Client: The target is an integrating conjugative element protein from Enterobacterales.

Target sequence: MYRLLLYSFLILPVAASAGTTIYTDSHQRPMNPPAGVRVVLLDAPEQTQDTFFGVLPAEPAEASARVMERMQSPEWQSFQAGLAEHYRALAHAWSLGLKKYPAVVFDDSEVVYGTTDVVLAEQLRTGGGLP

Starting minibinder: MSENEKLYLILKLEDGSYLRLIQYKDGRVEIEPVEDYDPEKSLLERIESFLGDDVDLDSEEYFKPPKRVIEV

A model of the two together, with the target as the first chain:
Amino acid sequence: MYRLLLYSFLILPVAASAGTTIYTDSHQRPMNPPAGVRVVLLDAPEQTQDTFFGVLPAEPAEASARVMERMQSPEWQSFQAGLAEHYRALAHAWSLGLKKYPAVVFDDSEVVYGTTDVVLAEQLRTGGGLP
Amino acid sequence: MSENEKLYLILKLEDGSYLRLIQYKDGRVEIEPVEDYDPEKSLLERIESFLGDDVDLDSEEYFKPPKRVIEV
Repeated sequence: MYRLLLYSFLILPVAASAGTTIYTDSHQRPMNPPAGVRVVLLDAPEQTQDTFFGVLPAEPAEASARVMERMQSPEWQSFQAGLAEHYRALAHAWSLGLKKYPAVVFDDSEVVYGTTDVVLAEQLRTGGGLP
Repeated sequence: MSENEKLYLILKLEDGSYLRLIQYKDGRVEIEPVEDYDPEKSLLERIESFLGDDVDLDSEEYFKPPKRVIEV
């Protein structure tokens, strides 16, 4: 019956109360999100990929040559790392069962769909039953 | 898909068509046209390619639905 180790671990992450995330896409970017709010763009992997490769020509041989050139660039490793971070964020959103966006998620447990406005979402979350 | 795959990307061309880039664990690279591409159906495959076996997206234990949902 040893639960003492759990208490010390729970105390340290008090700042975890700032675990608010906006899930949206690049076409619906939040305007001036509050400090400490994380913004996840669900189309970030595609945007990152498009920026890295640029416009690829329709001719497959030309496109393949361009792709191979970019894969040999010094930026290839940082590009892959950035994609991985974006996919981790998407996997997290999927783990929460998010059905649509935009969404504001509080502490991975409460979701407000239909807005990127954290102030509005917070009001609905804490006072949603109050007239 | 081959268990030898290391990296899997779908690349959009200027005419709206797609290429598939596969980088295998042995270093081979394949780039080929893709027919019948559906971005929604391939998302989980791309996530697994980048995250590896550390994330089981099909597991009910991984899925942790929210306690409360509000719609605006």

Consultant: All structures and outcomes here are predictions, with no measurements behind them.

Client: Binder loop residue Asp15 touches target Ala58, while binder Tyr62 lies against target Trp94 and Ser95 and hydrogen-bonds to the Ala91 backbone. How would the binder fare with Asp15Asn and Tyr62Asn?

Consultant: Likely on par with the start, which stays the baseline. Asn15 keeps its contact, but Asn62 only grazes target Ser95, suggesting the ring is dispensable.

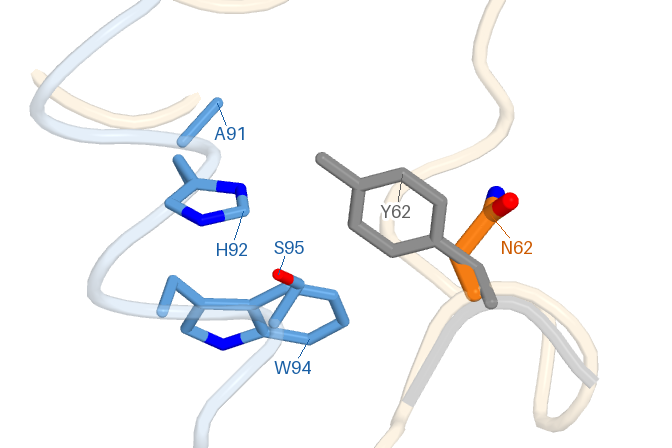
Tyr62Asn, with the old side chain gray, the new one orange, and target Ala91, His92, Trp94 and Ser95 blue. These views use one predicted model apiece and draw its polar contacts as dashes; a bond that most other predictions lack is treated as absent in the text.

Client: On the binder's strands, Leu19 grazes target Ala63 and Ser64. Binder Arg68 forms a salt bridge with target Glu110 and bonds to the backbones of Ser109, Val111 and Arg125. Would binding suffer with Leu19Lys and Arg68Glu?

Consultant: Yes, predicted binding suffers greatly. Lys19 finds no steady partner. Glu68 keeps only the bond to target Val111 and puts negative charge beside Glu110. That repulsion probably hurts, though this step cannot separate the changes.

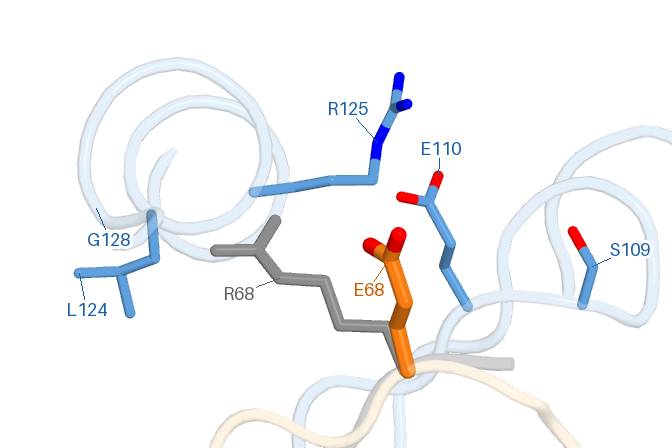
Arg68Glu beside target Ser109, Glu110 and Arg125.

Client: Could Asp15Glu, beside target Ala58, and Leu19Tyr, near target Ala63 and Ser64, boost binding?

Consultant: No, they are predicted to reduce it. Glu15 still touches target Ala58 and Tyr19 reaches target Pro60, but binder Glu14 loses its hydrogen bond to Ala58 and binder Ile31 leaves target Met68. The larger side chains may unsettle their neighbours.

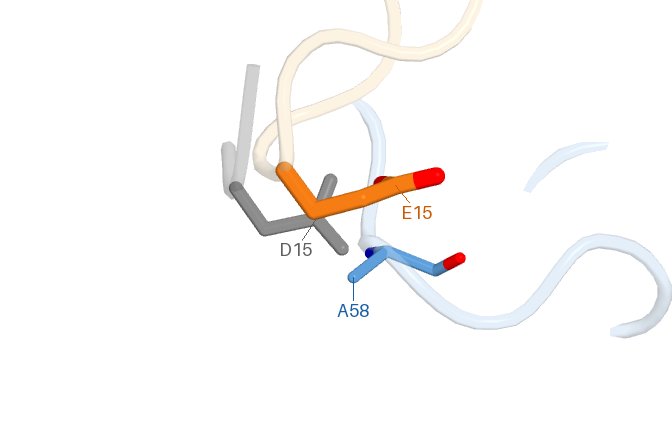
Asp15Glu beside target Ala58.

Client: Leu51, on the binder's helix, brushes target Tyr87, Arg88 and Ala91. What does Leu51Met do to predicted affinity?

Consultant: Predicted affinity holds steady, so the baseline stands. Met51 settles against target Ala91 and Trp94, while binder Leu44 loses Trp94 and binder Phe50 loses target Ala84. Gains and losses may cancel.

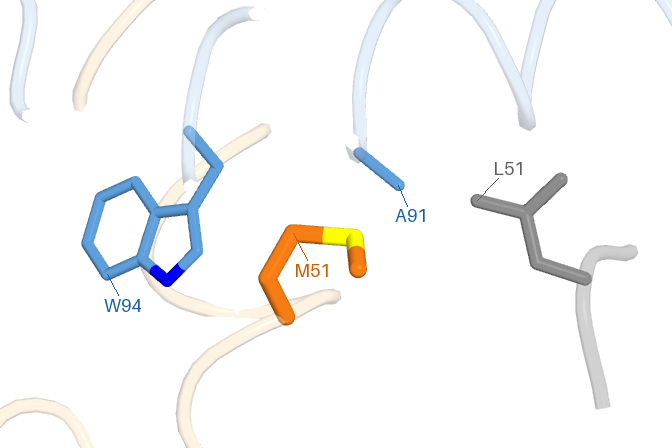
Leu51Met near target Ala91 and Trp94, with the old binder laid onto the new pose.

Client: Leu13, on the binder's first strand, rests against target Leu56, Ala58 and Ala63. Does Leu13Arg give better affinity than the baseline?

Consultant: No, poorer predicted affinity. Arg13 keeps those partners, adds target Pro57 and bonds to the Ala58 backbone, so the contacts alone don't explain it. Placing a charge in this nonpolar patch may cost more than they return.

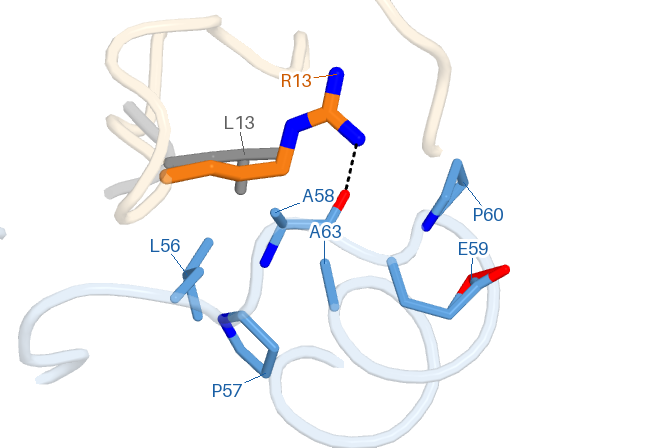
Leu13Arg among target Leu56, Pro57, Ala58 and Ala63.

Client: On that strand, Ile10 bonds through its backbone to target Gln49. How would Ile10Glu fare together with Tyr62Asn, which removes the ring beside target Trp94 and Ser95?

Consultant: Likely level with the baseline, and neither is kept. Glu10 retains the bond, which needs no particular side chain, and Asn62 again just brushes target Ser95.

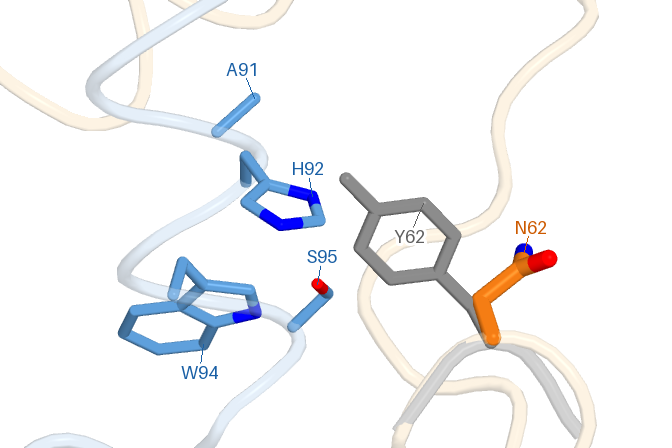
Tyr62Asn near target Ala91, Trp94 and Ser95.

Client: Binder loop residue Pro66 touches target Ser109 and Val111. If Pro66Val were made, would binding suffer?

Consultant: No, it is expected to hold steady, and proline stays. Val66 keeps both contacts and, having the backbone NH that proline lacks, can bond to target Leu96. Binder Lys67 and Arg68 lose some packing, perhaps offsetting that gain.

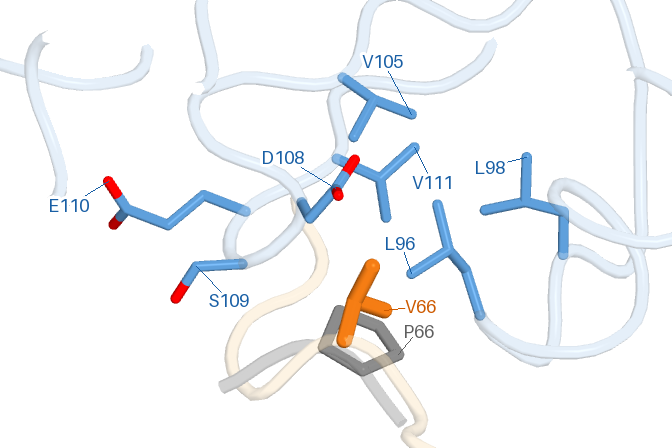
Pro66Val near target Leu96, Ser109 and Val111.

Client: Could Tyr62Phe and Pro66Ile boost binding? They remove the hydroxyl near target Ala91 and the proline against target Ser109 and Val111.

Consultant: No, predicted binding stays level and the baseline is unchanged. Phe62 lies against target Ala91, Trp94 and Ser95 without the hydrogen bond. Ile66 bonds to the target Leu96 backbone and also reaches Leu98 and Glu110. Neighbouring binder residues again lose contacts, which may absorb the benefit.

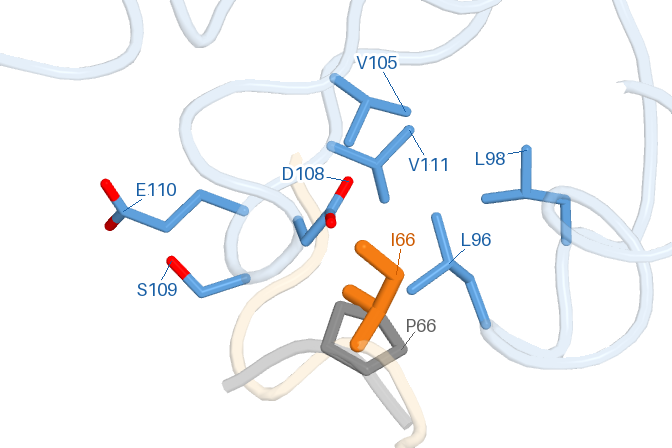
Pro66Ile among target Leu96, Leu98, Ser109, Glu110 and Val111.

Client: In the same loop, Phe63 touches target Ser95 and Gly97. Describe the effect of Phe63Arg.

Consultant: Predicted affinity is about the same, so the change is dropped. Arg63 lies against target Trp94 instead, and binder Leu44 loses that contact. The phenyl ring seems to contribute little.

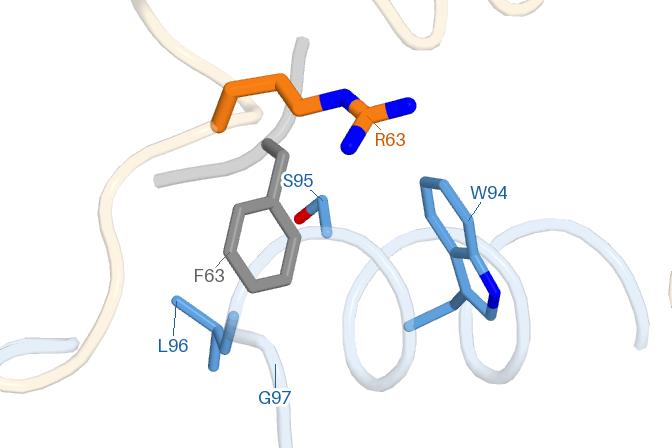
Phe63Arg near target Trp94, Ser95 and Gly97.

Client: On the binder's helix, Leu43 touches target Leu90, and Arg46 touches target Tyr87. Do Leu43Phe and Arg46Ser give better affinity?

Consultant: Yes, predicted affinity is better, and this becomes the baseline. Phe43 spans target Tyr87, Leu90 and Trp94, while Ser46 hydrogen-bonds to Tyr87. A broad ring plausibly suits this aromatic helix face, and serine may leave it room, but neither change can be credited alone.

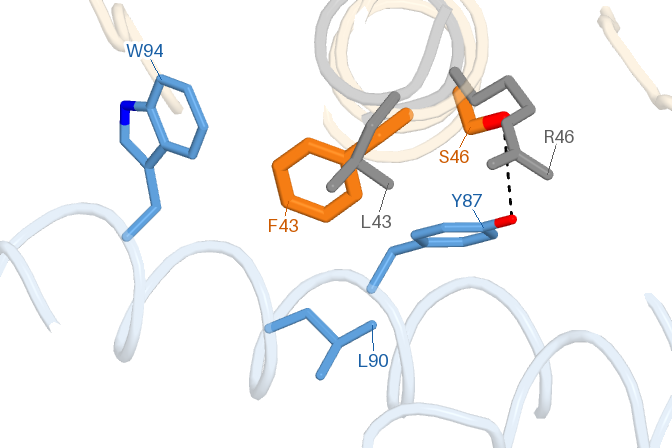
Leu43Phe and Arg46Ser against target Tyr87, Leu90 and Trp94.

Client: Binder helix residue Ile47 now touches target Tyr87 and Ala91, and binder loop residue Leu57 touches target Trp94. How would Ile47Leu with Leu57Asp fare?

Consultant: Likely on par, and neither carries forward. Leu47 keeps only target Ala91, and Asp57 has no lasting contact. New contacts from binder Leu7 and Leu9 may compensate.

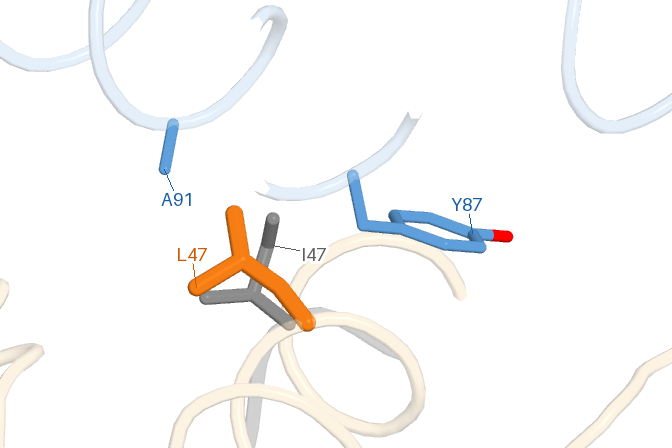
Ile47Leu beside target Tyr87 and Ala91.

Client: Binder strand residue Val29 touches target Met68 and Met71, and binder Arg68 pairs with target Glu110. Would binding suffer with Val29Met and Arg68Leu?

Consultant: Yes, modelled binding suffers. Met29 keeps only target Met71. Leu68 preserves the backbone pairing but loses the salt bridge and the bond to target Arg125. Both steps that replace Arg68 fare worse, suggesting its charge matters, although each includes another change.

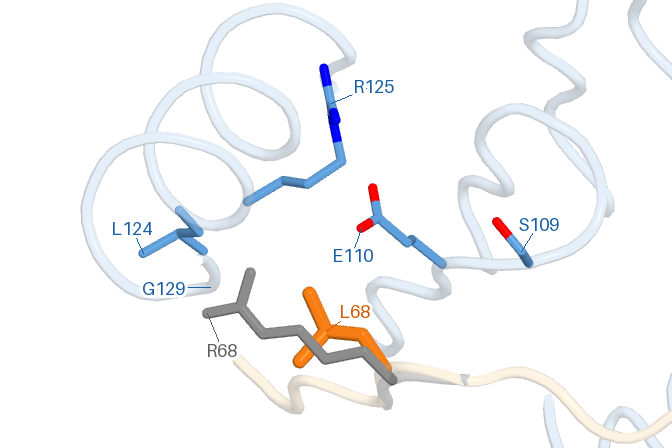
Arg68Leu beside target Ser109, Glu110 and Arg125.

Client: Leu44, on the binder's helix, leans on target Trp94. Could Leu44Lys boost binding?

Consultant: Yes, it is predicted to, and it joins the baseline. Lys44 still touches target Trp94, and binder Leu57 gains target Ala91. The contacts say little about why. Lysine may lay its carbon chain on the ring while its charged tip favors the ring's face or water.

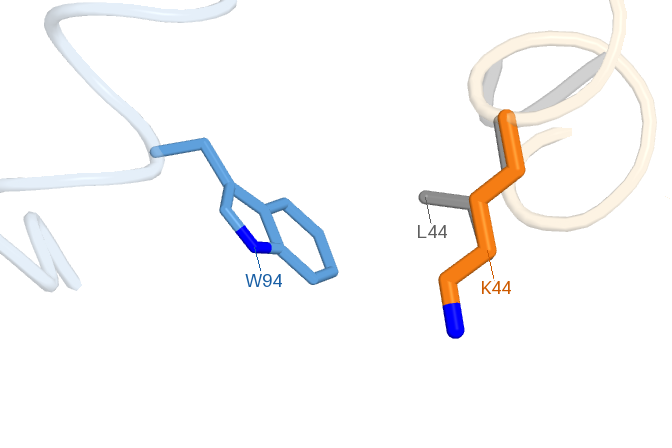
Leu44Lys beside target Trp94.

Client: Glu71, on the binder's terminal strand, forms a salt bridge with target Lys100 and touches Tyr113. What follows from Glu71Gln?

Consultant: Predicted affinity holds steady, and glutamate stays. Gln71 loses target Tyr113 but hydrogen-bonds to Lys100, so a neutral polar partner appears sufficient.

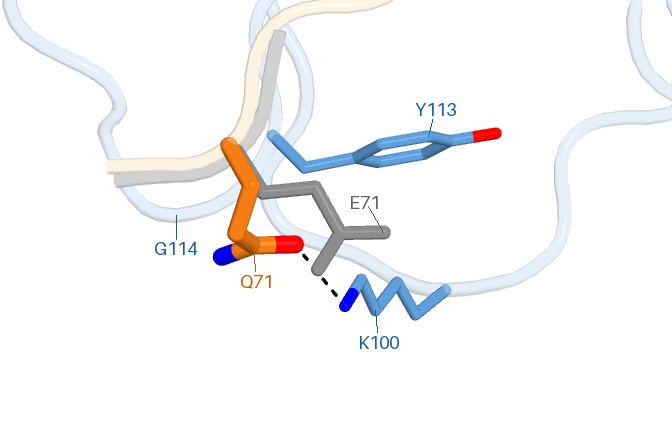
Glu71Gln near target Lys100, Tyr113 and Gly114.

Client: Binder loop residue Glu14 lies along target Val55 to Ala58, pairing backbones with Leu56. Binder Phe63 touches target Ser95 and Gly97. Do Glu14Arg and Phe63Lys give better affinity than the baseline?

Consultant: Yes, better predicted affinity, and both carry forward. Arg14 keeps the backbone bond and touches target Val55 and Pro57, while Lys63 only skims target Ser95. Binder Leu19 and Leu51 gain target Pro60 and Tyr87, respectively. Those shifts or the added positive charge may help, but the cause is unclear and neither change is isolated.

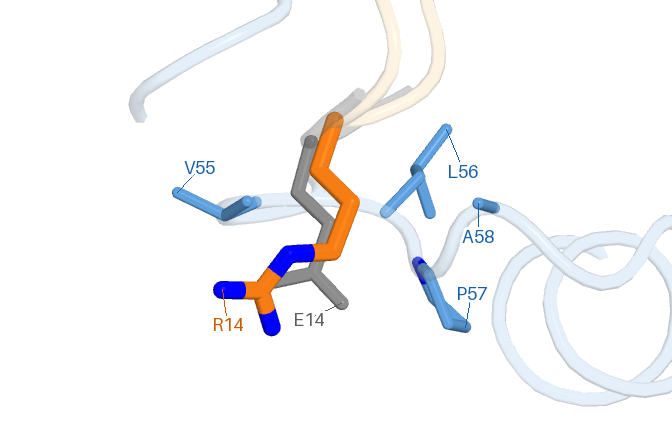
Glu14Arg along target Val55, Leu56, Pro57 and Ala58.

Client: Binder Asp15 touches target Ala58, and binder Tyr62 now rests on target Ala91 and Ser95. Would binding suffer with Asp15Trp and Tyr62Phe?

Consultant: Yes, predicted binding falls sharply. Trp15 still touches only target Ala58. Phe62 adds target Trp94, but binder Glu40 loses that residue and binder Phe43 loses target Tyr87. Since Tyr62Phe is tolerated in an earlier pairing, the bulky tryptophan is the likelier cause.

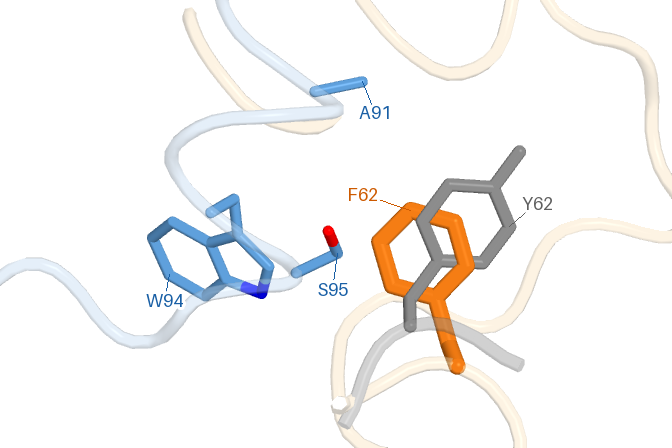
Tyr62Phe near target Ala91, Trp94 and Ser95.

Client: Which design is best overall?

Consultant: The one carrying Glu14Arg, Leu43Phe, Leu44Lys, Arg46Ser and Phe63Lys. It is predicted to bind far better than the start, with a confidently modelled interface.

Its sequence: MSENEKLYLILKLRDGSYLRLIQYKDGRVEIEPVEDYDPEKSFKESIESFLGDDVDLDSEEYKKPPKRVIEV

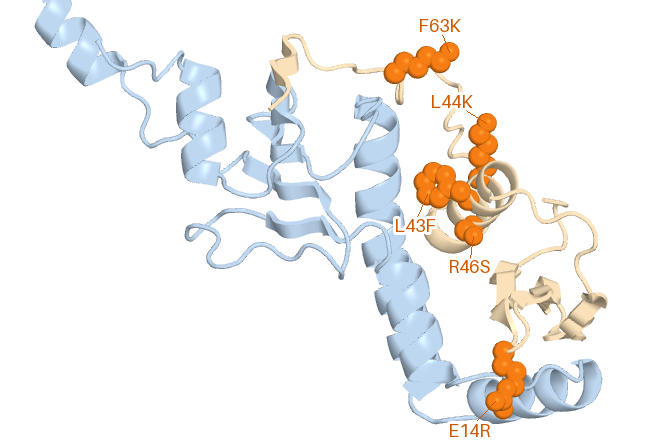
The final complex, with the target pale blue, the binder pale orange and side chains that differ from the start as orange spheres.

Client: What does this target want from a binder?

Consultant: The predictions favor contact in three regions. In the first, binder residues 67 to 72 pair backbones with target Ser109, Val111 and Tyr113. Arginine is favored at binder position 68, opposite target Glu110, while either glutamate or glutamine serves at 71.

In the second, the target helix face from Leu83 to Trp94 takes nonpolar side chains from binder Phe43, Ile47 and Phe50, with a small polar Ser46 and a long charged Lys44 alongside.

In the third, binder Leu9, Leu11, Leu13, Val29 and Ile31 cover the nonpolar surface around target Phe53, Leu56, Val67 and Met68, and binder Arg14 bonds to the backbone of target Leu56.

The predictions argue against arginine at binder position 13 and, less certainly because the changes come in pairs, against replacing Arg68 or enlarging residues 15 and 19. Binder positions 10, 62, 63 and 66 tolerate substitution, and extra contacts at 66 bring no predicted gain.